The target is a globin domain-containing protein from unclassified Paraflavitalea.

Target sequence: MLKKEAGTGAVSNFTLEYHKMTVQQQRLIQSSWTRIQPLAQEAGELFYRRLFASEPLIRHLFKSDVKEQARRLTTMLHHIISNLERHEMIARDIQKLGQRHNGYGAQPEHYAVVGECLLLTMAEGMGNGWTPALSEAWQEMLNWLFREMMQGQGID

Starting binder sequence: MTREEQLKLIVELAMSGDSEGFKRALREFLATSGDITEEEKRFVQILSILAPFWSYLDDDDDQ

Modelled complex:
Amino acid sequence: MLKKEAGTGAVSNFTLEYHKMTVQQQRLIQSSWTRIQPLAQEAGELFYRRLFASEPLIRHLFKSDVKEQARRLTTMLHHIISNLERHEMIARDIQKLGQRHNGYGAQPEHYAVVGECLLLTMAEGMGNGWTPALSEAWQEMLNWLFREMMQGQGID
Amino acid sequence: MTREEQLKLIVELAMSGDSEGFKRALREFLATSGDITEEEKRFVQILSILAPFWSYLDDDDDQ
């Protein structure tokens, strides 16, 4: 479902391969986030609707109350994006979050599902402003975020 | 507690930001019989990714 709705040639393979974010990629993300922020709540709600559409048991158990979850997601993203130039300091905090939630069977492929869903949501939020360079930059940031979380959770 | 009640409790604890309750409820669910379905296993896997996002700011705000 999600692949079909967002299956344009502009959506790259999302992978958890490690690459360093360049300064230019950080600037692209920060600039795009300024444009997304007025829509961030709506984007976050759309993200959860997309994800839950592909996850029937979560959808069944998780009623329609995603507004607070969308707020938490967008607040977290804002904090990370606002501090990208010192992301190494944030990485430690993310690893600690992973440590508190570790050991429960999540695998890199599950992070890829979440990451692809988030990437597609950002692409829709940017509309015409979504370029291959911006897509790559967001993929690098999400790969970094999830890698740090997996390290804290004890996932390779 | 029924299986569905366990799953609902796990969701409620994750949503409330109760990280310790979430971890304990998850551990108990995973330790229950080997009848966990692939759909339930996937539920746990995806929720384990989302729960940190929901608690990110709570840890910072406790200062």

All structures and binding outcomes here are computed predictions, with no measured affinities behind them.

Trial 1. What does S48D, in the binder's third helix, do to binding?

Prediction: Binding is predicted to strengthen. Serine reaches target Q153 through its own backbone. Aspartate instead lies against target N102 and G103 and hydrogen-bonds to the backbone of G103, Y104 and G105. A carboxylate accepts hydrogen bonds well, which probably suits this loop. S48D enters the working design.

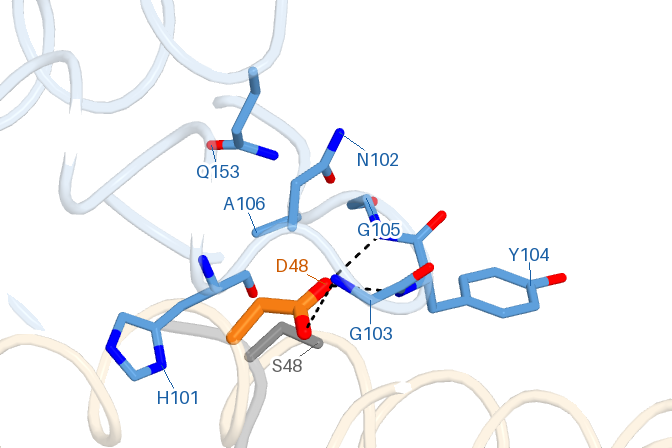
S48D beside target loop H101–A106 and Q153, with the old side chain gray, the new orange and target residues blue. Only one of the repeated predictions is pictured each time, with dashes for its possible hydrogen bonds; some don't hold up in repeat predictions, and the text doesn't count them.

Trial 2. How does Q45E, a turn earlier in that helix, fare?

Prediction: Predicted affinity decreases. Glutamate keeps glutamine's hydrogen bond to target H110 but loses the one to the G105 backbone, along with contact with A106. Glutamine's amide can donate hydrogen bonds and a carboxylate cannot, a possible cause. Q45 stays.

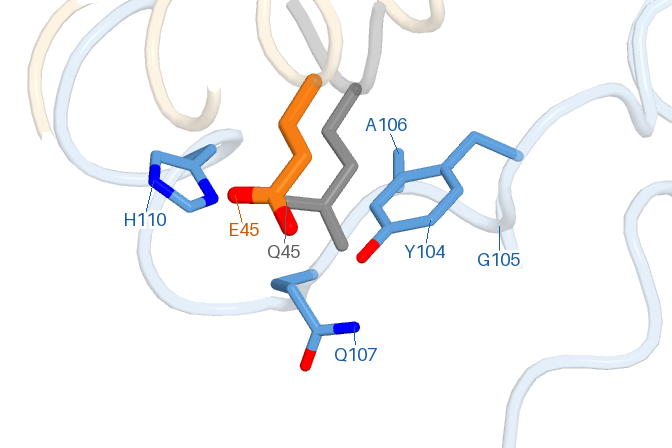
Q45E with target Y104–Q107 and H110.

Trial 3. What follows from D48N, which keeps the side chain's shape and removes its charge?

Prediction: This replacement is expected to reduce affinity sharply. The hydrogen bonds to the target's G103–G105 backbone vanish, leaving a backbone link to Q153 like the original serine's. The loop apparently needs the carboxylate itself, so D48 remains.

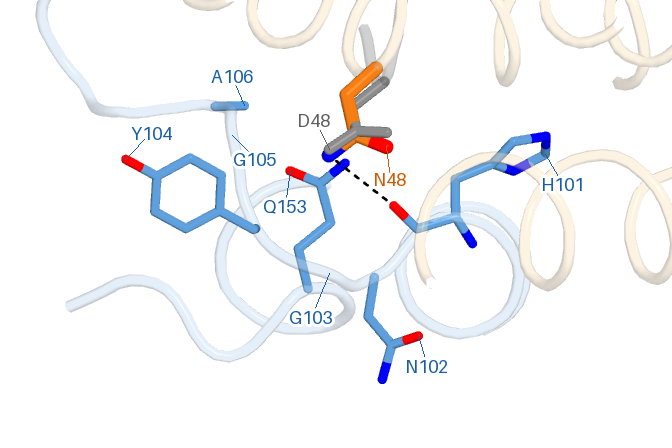
D48N with target H101–A106 and Q153.

Trial 4. What is the effect of P52M in the binder's third helix?

Prediction: The predicted effect is positive. Proline touches target H101 and M149; methionine keeps these and extends to L97, G98 and Q153. Its long, flexible side chain probably fills the space better, and removing proline may ease the helix. The working design now carries S48D+P52M.

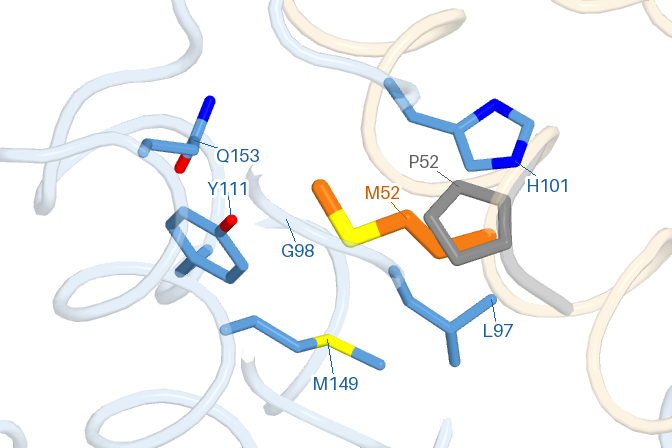
P52M among target L97, G98, H101, M149 and Q153.

Trial 5. How does the binder respond to K23R in its second helix?

Prediction: The replacement is predicted to weaken binding. Arginine retains lysine's hydrogen bond to the target R100 backbone and adds packing against that residue. However, binder L26 loses target Y104 and binder D48 loses its packing against G103, so the bulkier group may disturb the fit along the loop. K23 is kept.

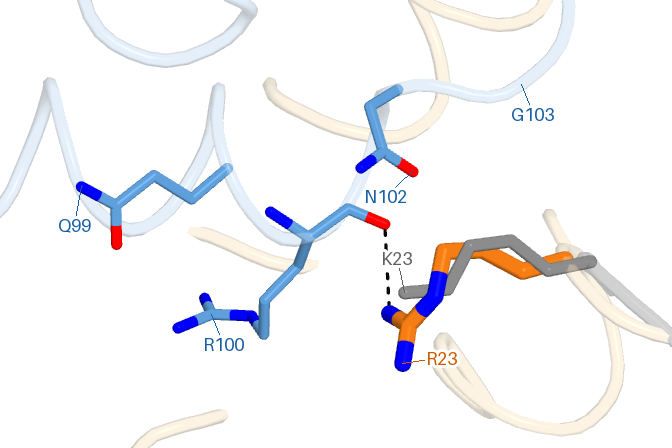
K23R near target Q99, R100, N102 and G103.

Trial 6. What happens with M52D?

Prediction: It is predicted to be deleterious. Aspartate gains a hydrogen bond to target H101 but no longer reaches G98 or Q153. A short, charged group between target L97 and M149 probably costs more than the bond returns. Methionine stays.

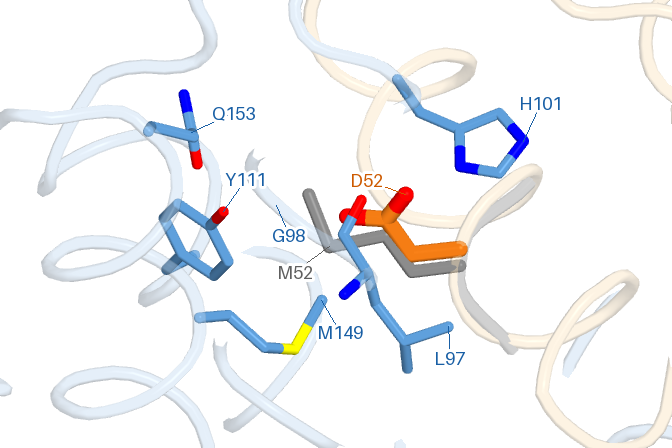
M52D among target L97, G98, H101, M149 and Q153.

Trial 7. What does M15W do in the binder's first helix?

Prediction: Predicted affinity falls. Tryptophan keeps methionine's contacts with target F62 and Q69, adds F52 and V66, and forms a backbone hydrogen bond to Q69. These gains do not explain the outcome. The working design keeps M15.

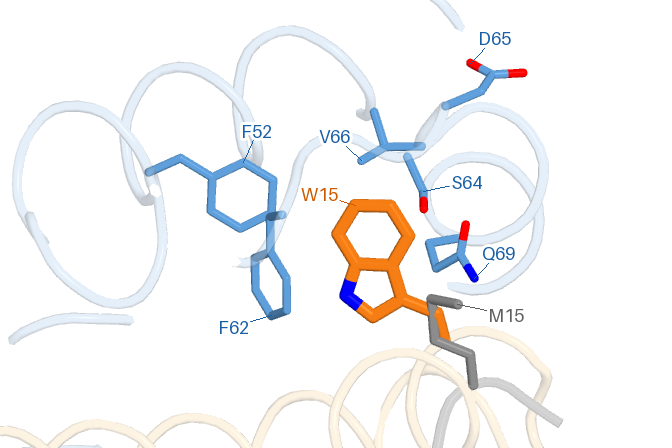
M15W beside target F52, F62, V66 and Q69.

Trial 8. How does L26F, in the binder's second helix, affect binding?

Prediction: Binding is predicted to weaken. Leucine rests against target G103 and Y104, phenylalanine against Y104 alone. Binder D48 also loses its hydrogen bond to G103, suggesting that the ring unsettles the loop. Leucine is retained.

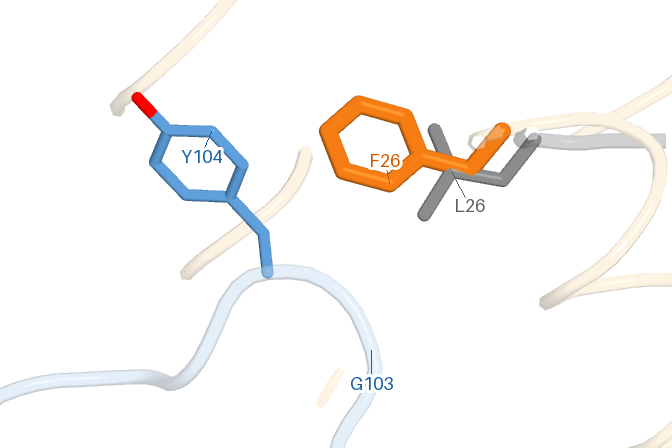
L26F against target G103 and Y104.

Trial 9. What comes of D48S, with M52 now present?

Prediction: The predicted effect is negative. Serine only grazes target H101, Y104, A106 and Q153, and the hydrogen bonds to the G103–G105 backbone disappear. Aspartate seems to matter with either proline or methionine at binder position 52, and it stays.

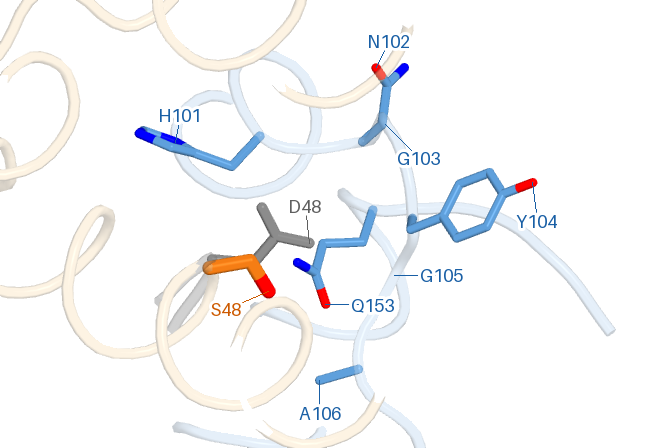
D48S with target H101–A106 and Q153.

Trial 10. What does V44Y, in the binder's third helix, bring?

Prediction: Predicted affinity decreases greatly. Both valine and tyrosine lie against target Y104, so the contacts leave the drop unexplained, although the larger ring may be hard to accommodate. V44 remains.

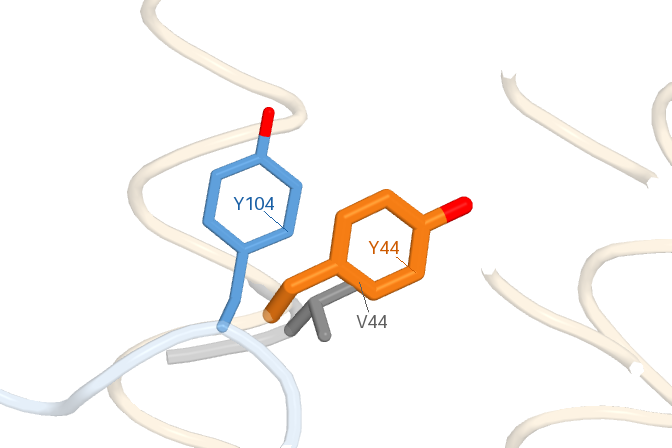
V44Y next to target Y104.

Trial 11. How does E39Q, near the start of that helix, compare?

Prediction: It is predicted to be neutral. Glutamate touches target L57 and hydrogen-bonds to its backbone, whereas glutamine merely brushes P56 and L57. That bond appears to contribute little. The working design is unchanged.

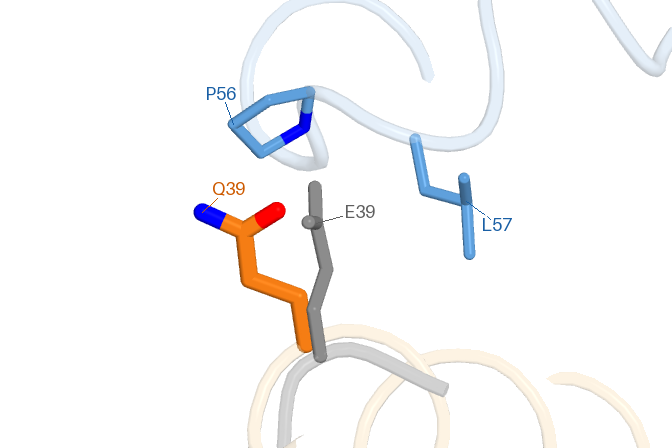
E39Q near target P56 and L57.

Trial 12. What is the result of S19V in the binder's second helix?

Prediction: The replacement is expected to reduce affinity. Serine skims target R100 and H101, while valine settles against R100. Binder L26 loses target G103, and binder K41 and Q45 lose Y104, so the branched side chain may shift the binder along the loop. Serine stays.

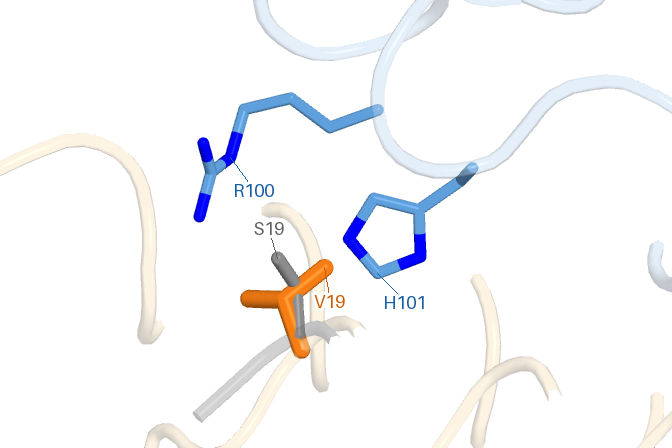
S19V beside target R100 and H101.

Trial 13. What about S19D at the same site?

Prediction: This is predicted to weaken binding. Like serine, aspartate makes only glancing contact with target R100 and H101, and it forms no salt bridge. Binder D59 meanwhile loses its salt bridge to R100. With valine also disfavored, the site may prefer a small, neutral residue, and S19 is kept.

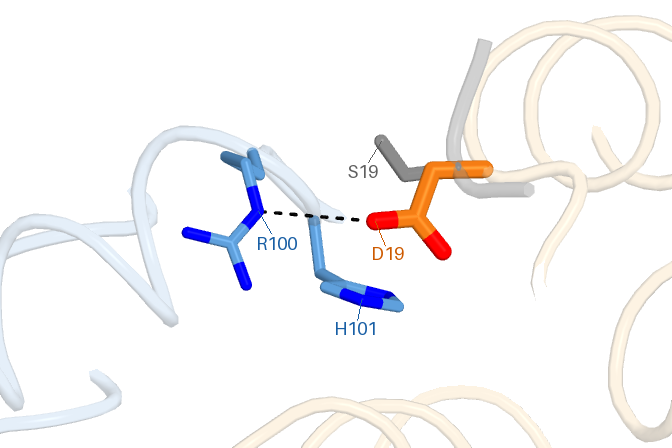
S19D beside target R100 and H101.

Trial 14. How does K41P, early in the binder's third helix, turn out?

Prediction: It is predicted to be strongly deleterious. Lysine lies against target Y104; with proline, the binder cannot be placed reliably on the target. Proline lacks a backbone NH and may disrupt the helix that carries most of the interface. K41 remains.

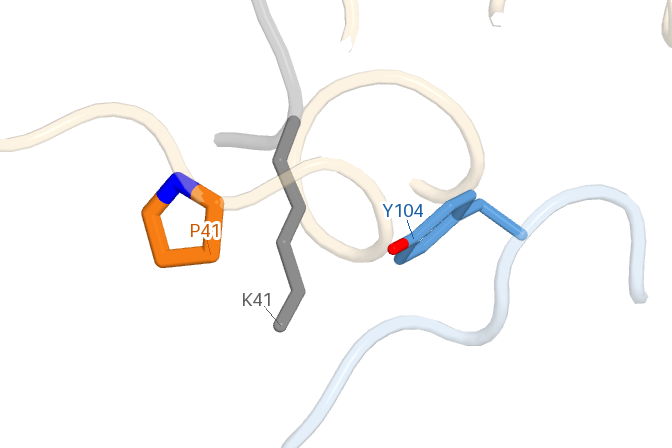
K41P near target Y104, with the variant laid onto the earlier design's pose.

Trial 15. What does F43P do slightly further along?

Prediction: Binding is predicted to weaken greatly. Phenylalanine covers target L57, I58 and L61, while proline misses L61. Binder L26, K41 and Q45 also lose contacts with target G103 or Y104. Reduced hydrophobic packing and a distorted helix could both contribute. F43 stays.

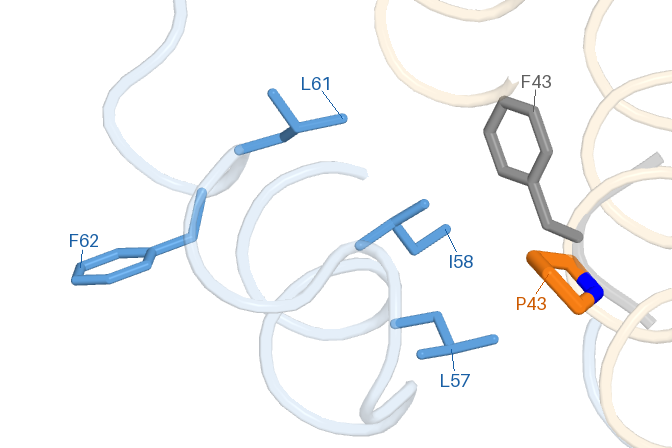
F43P against target L57, I58, L61 and F62.

Trial 16. How does F53M, later in the same helix, perform?

Prediction: The predicted effect is negative. Phenylalanine sits in a pocket lined by target L73, M76, V114, F146 and M149; methionine retains only M76 and V114. The broad ring probably fills this nonpolar space better, and it is kept.

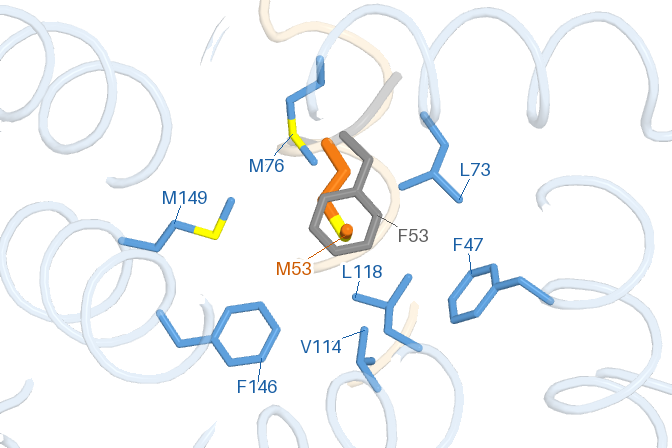
F53M among target L73, M76, V114, F146 and M149.

Trial 17. What follows from W54A at the next position?

Prediction: The replacement is expected to enhance affinity. Tryptophan hydrogen-bonds to target Y48 and touches Y48, F62, Q69 and R72. Alanine keeps only the backbone hydrogen bond to R72. Yet binder E4 and V11 now reach target L61, and binder M15 reaches Y48. Removing the bulky ring may let the first helix settle closer, outweighing some lost contacts around target R100–Y104. W54A joins the working design.

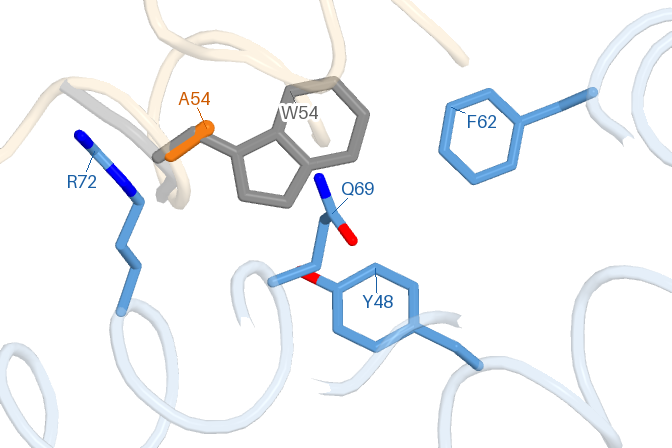
W54A with target Y48, F62, Q69 and R72.

Trial 18. What does Y56Q, toward the end of the third helix, change?

Prediction: Predicted affinity is about the same. Tyrosine lies against target M76, H79 and L97 and hydrogen-bonds to H79; glutamine hardly reaches L97 and R100. New contacts elsewhere, including binder S16 with target R72 and binder K23 with R100, may compensate. Y56 stays.

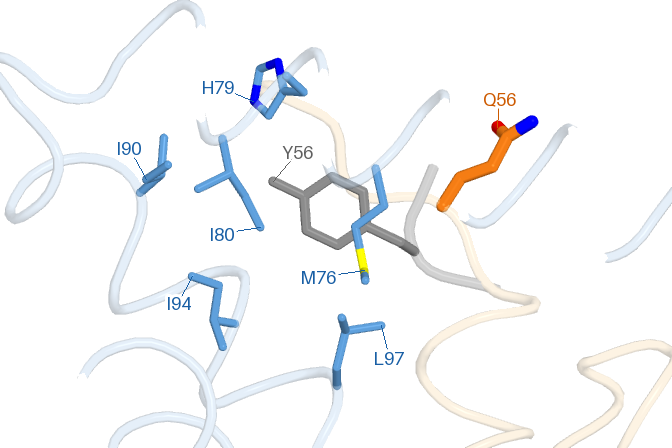
Y56Q near target M76, H79 and L97.

The best design overall carries S48D+P52M+W54A. It is predicted to bind much more strongly than the starting binder, and its interface is modelled with confidence.

Final binder sequence: MTREEQLKLIVELAMSGDSEGFKRALREFLATSGDITEEEKRFVQILDILAMFASYLDDDDDQ

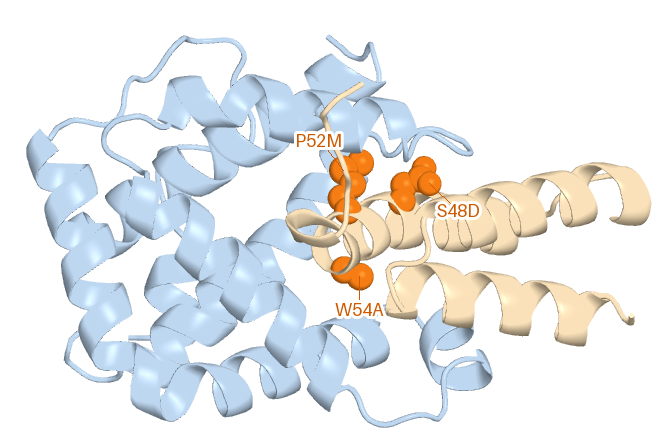
The final complex, target pale blue and binder pale orange, with side chains that differ from the start as orange spheres.

For this target, the predictions favor an intact third binder helix that combines polar contacts to the target's H101–G105 loop with hydrophobic packing nearby. At the loop, they favor aspartate at binder position 48 to accept backbone hydrogen bonds, glutamine at 45 to reach target G105 and H110, and modest aliphatic side chains at 26 and 44 beside target Y104.

For packing, they favor phenylalanine at binder position 43 over target L57, I58 and L61, methionine at 52 between target L97 and M149, and phenylalanine at 53 in the pocket around target V114 and F146. Alanine is preferred to tryptophan at 54, apparently leaving room for binder M15 against target Y48. Binder positions 39 and 56 tolerate glutamine.

The predictions disfavor proline at binder positions 41 and 43, serine or asparagine at 48, acidic residues at 19, 45 and 52, and the bulkier side chains tried at 15, 19, 23, 26 and 44, even where these add contacts.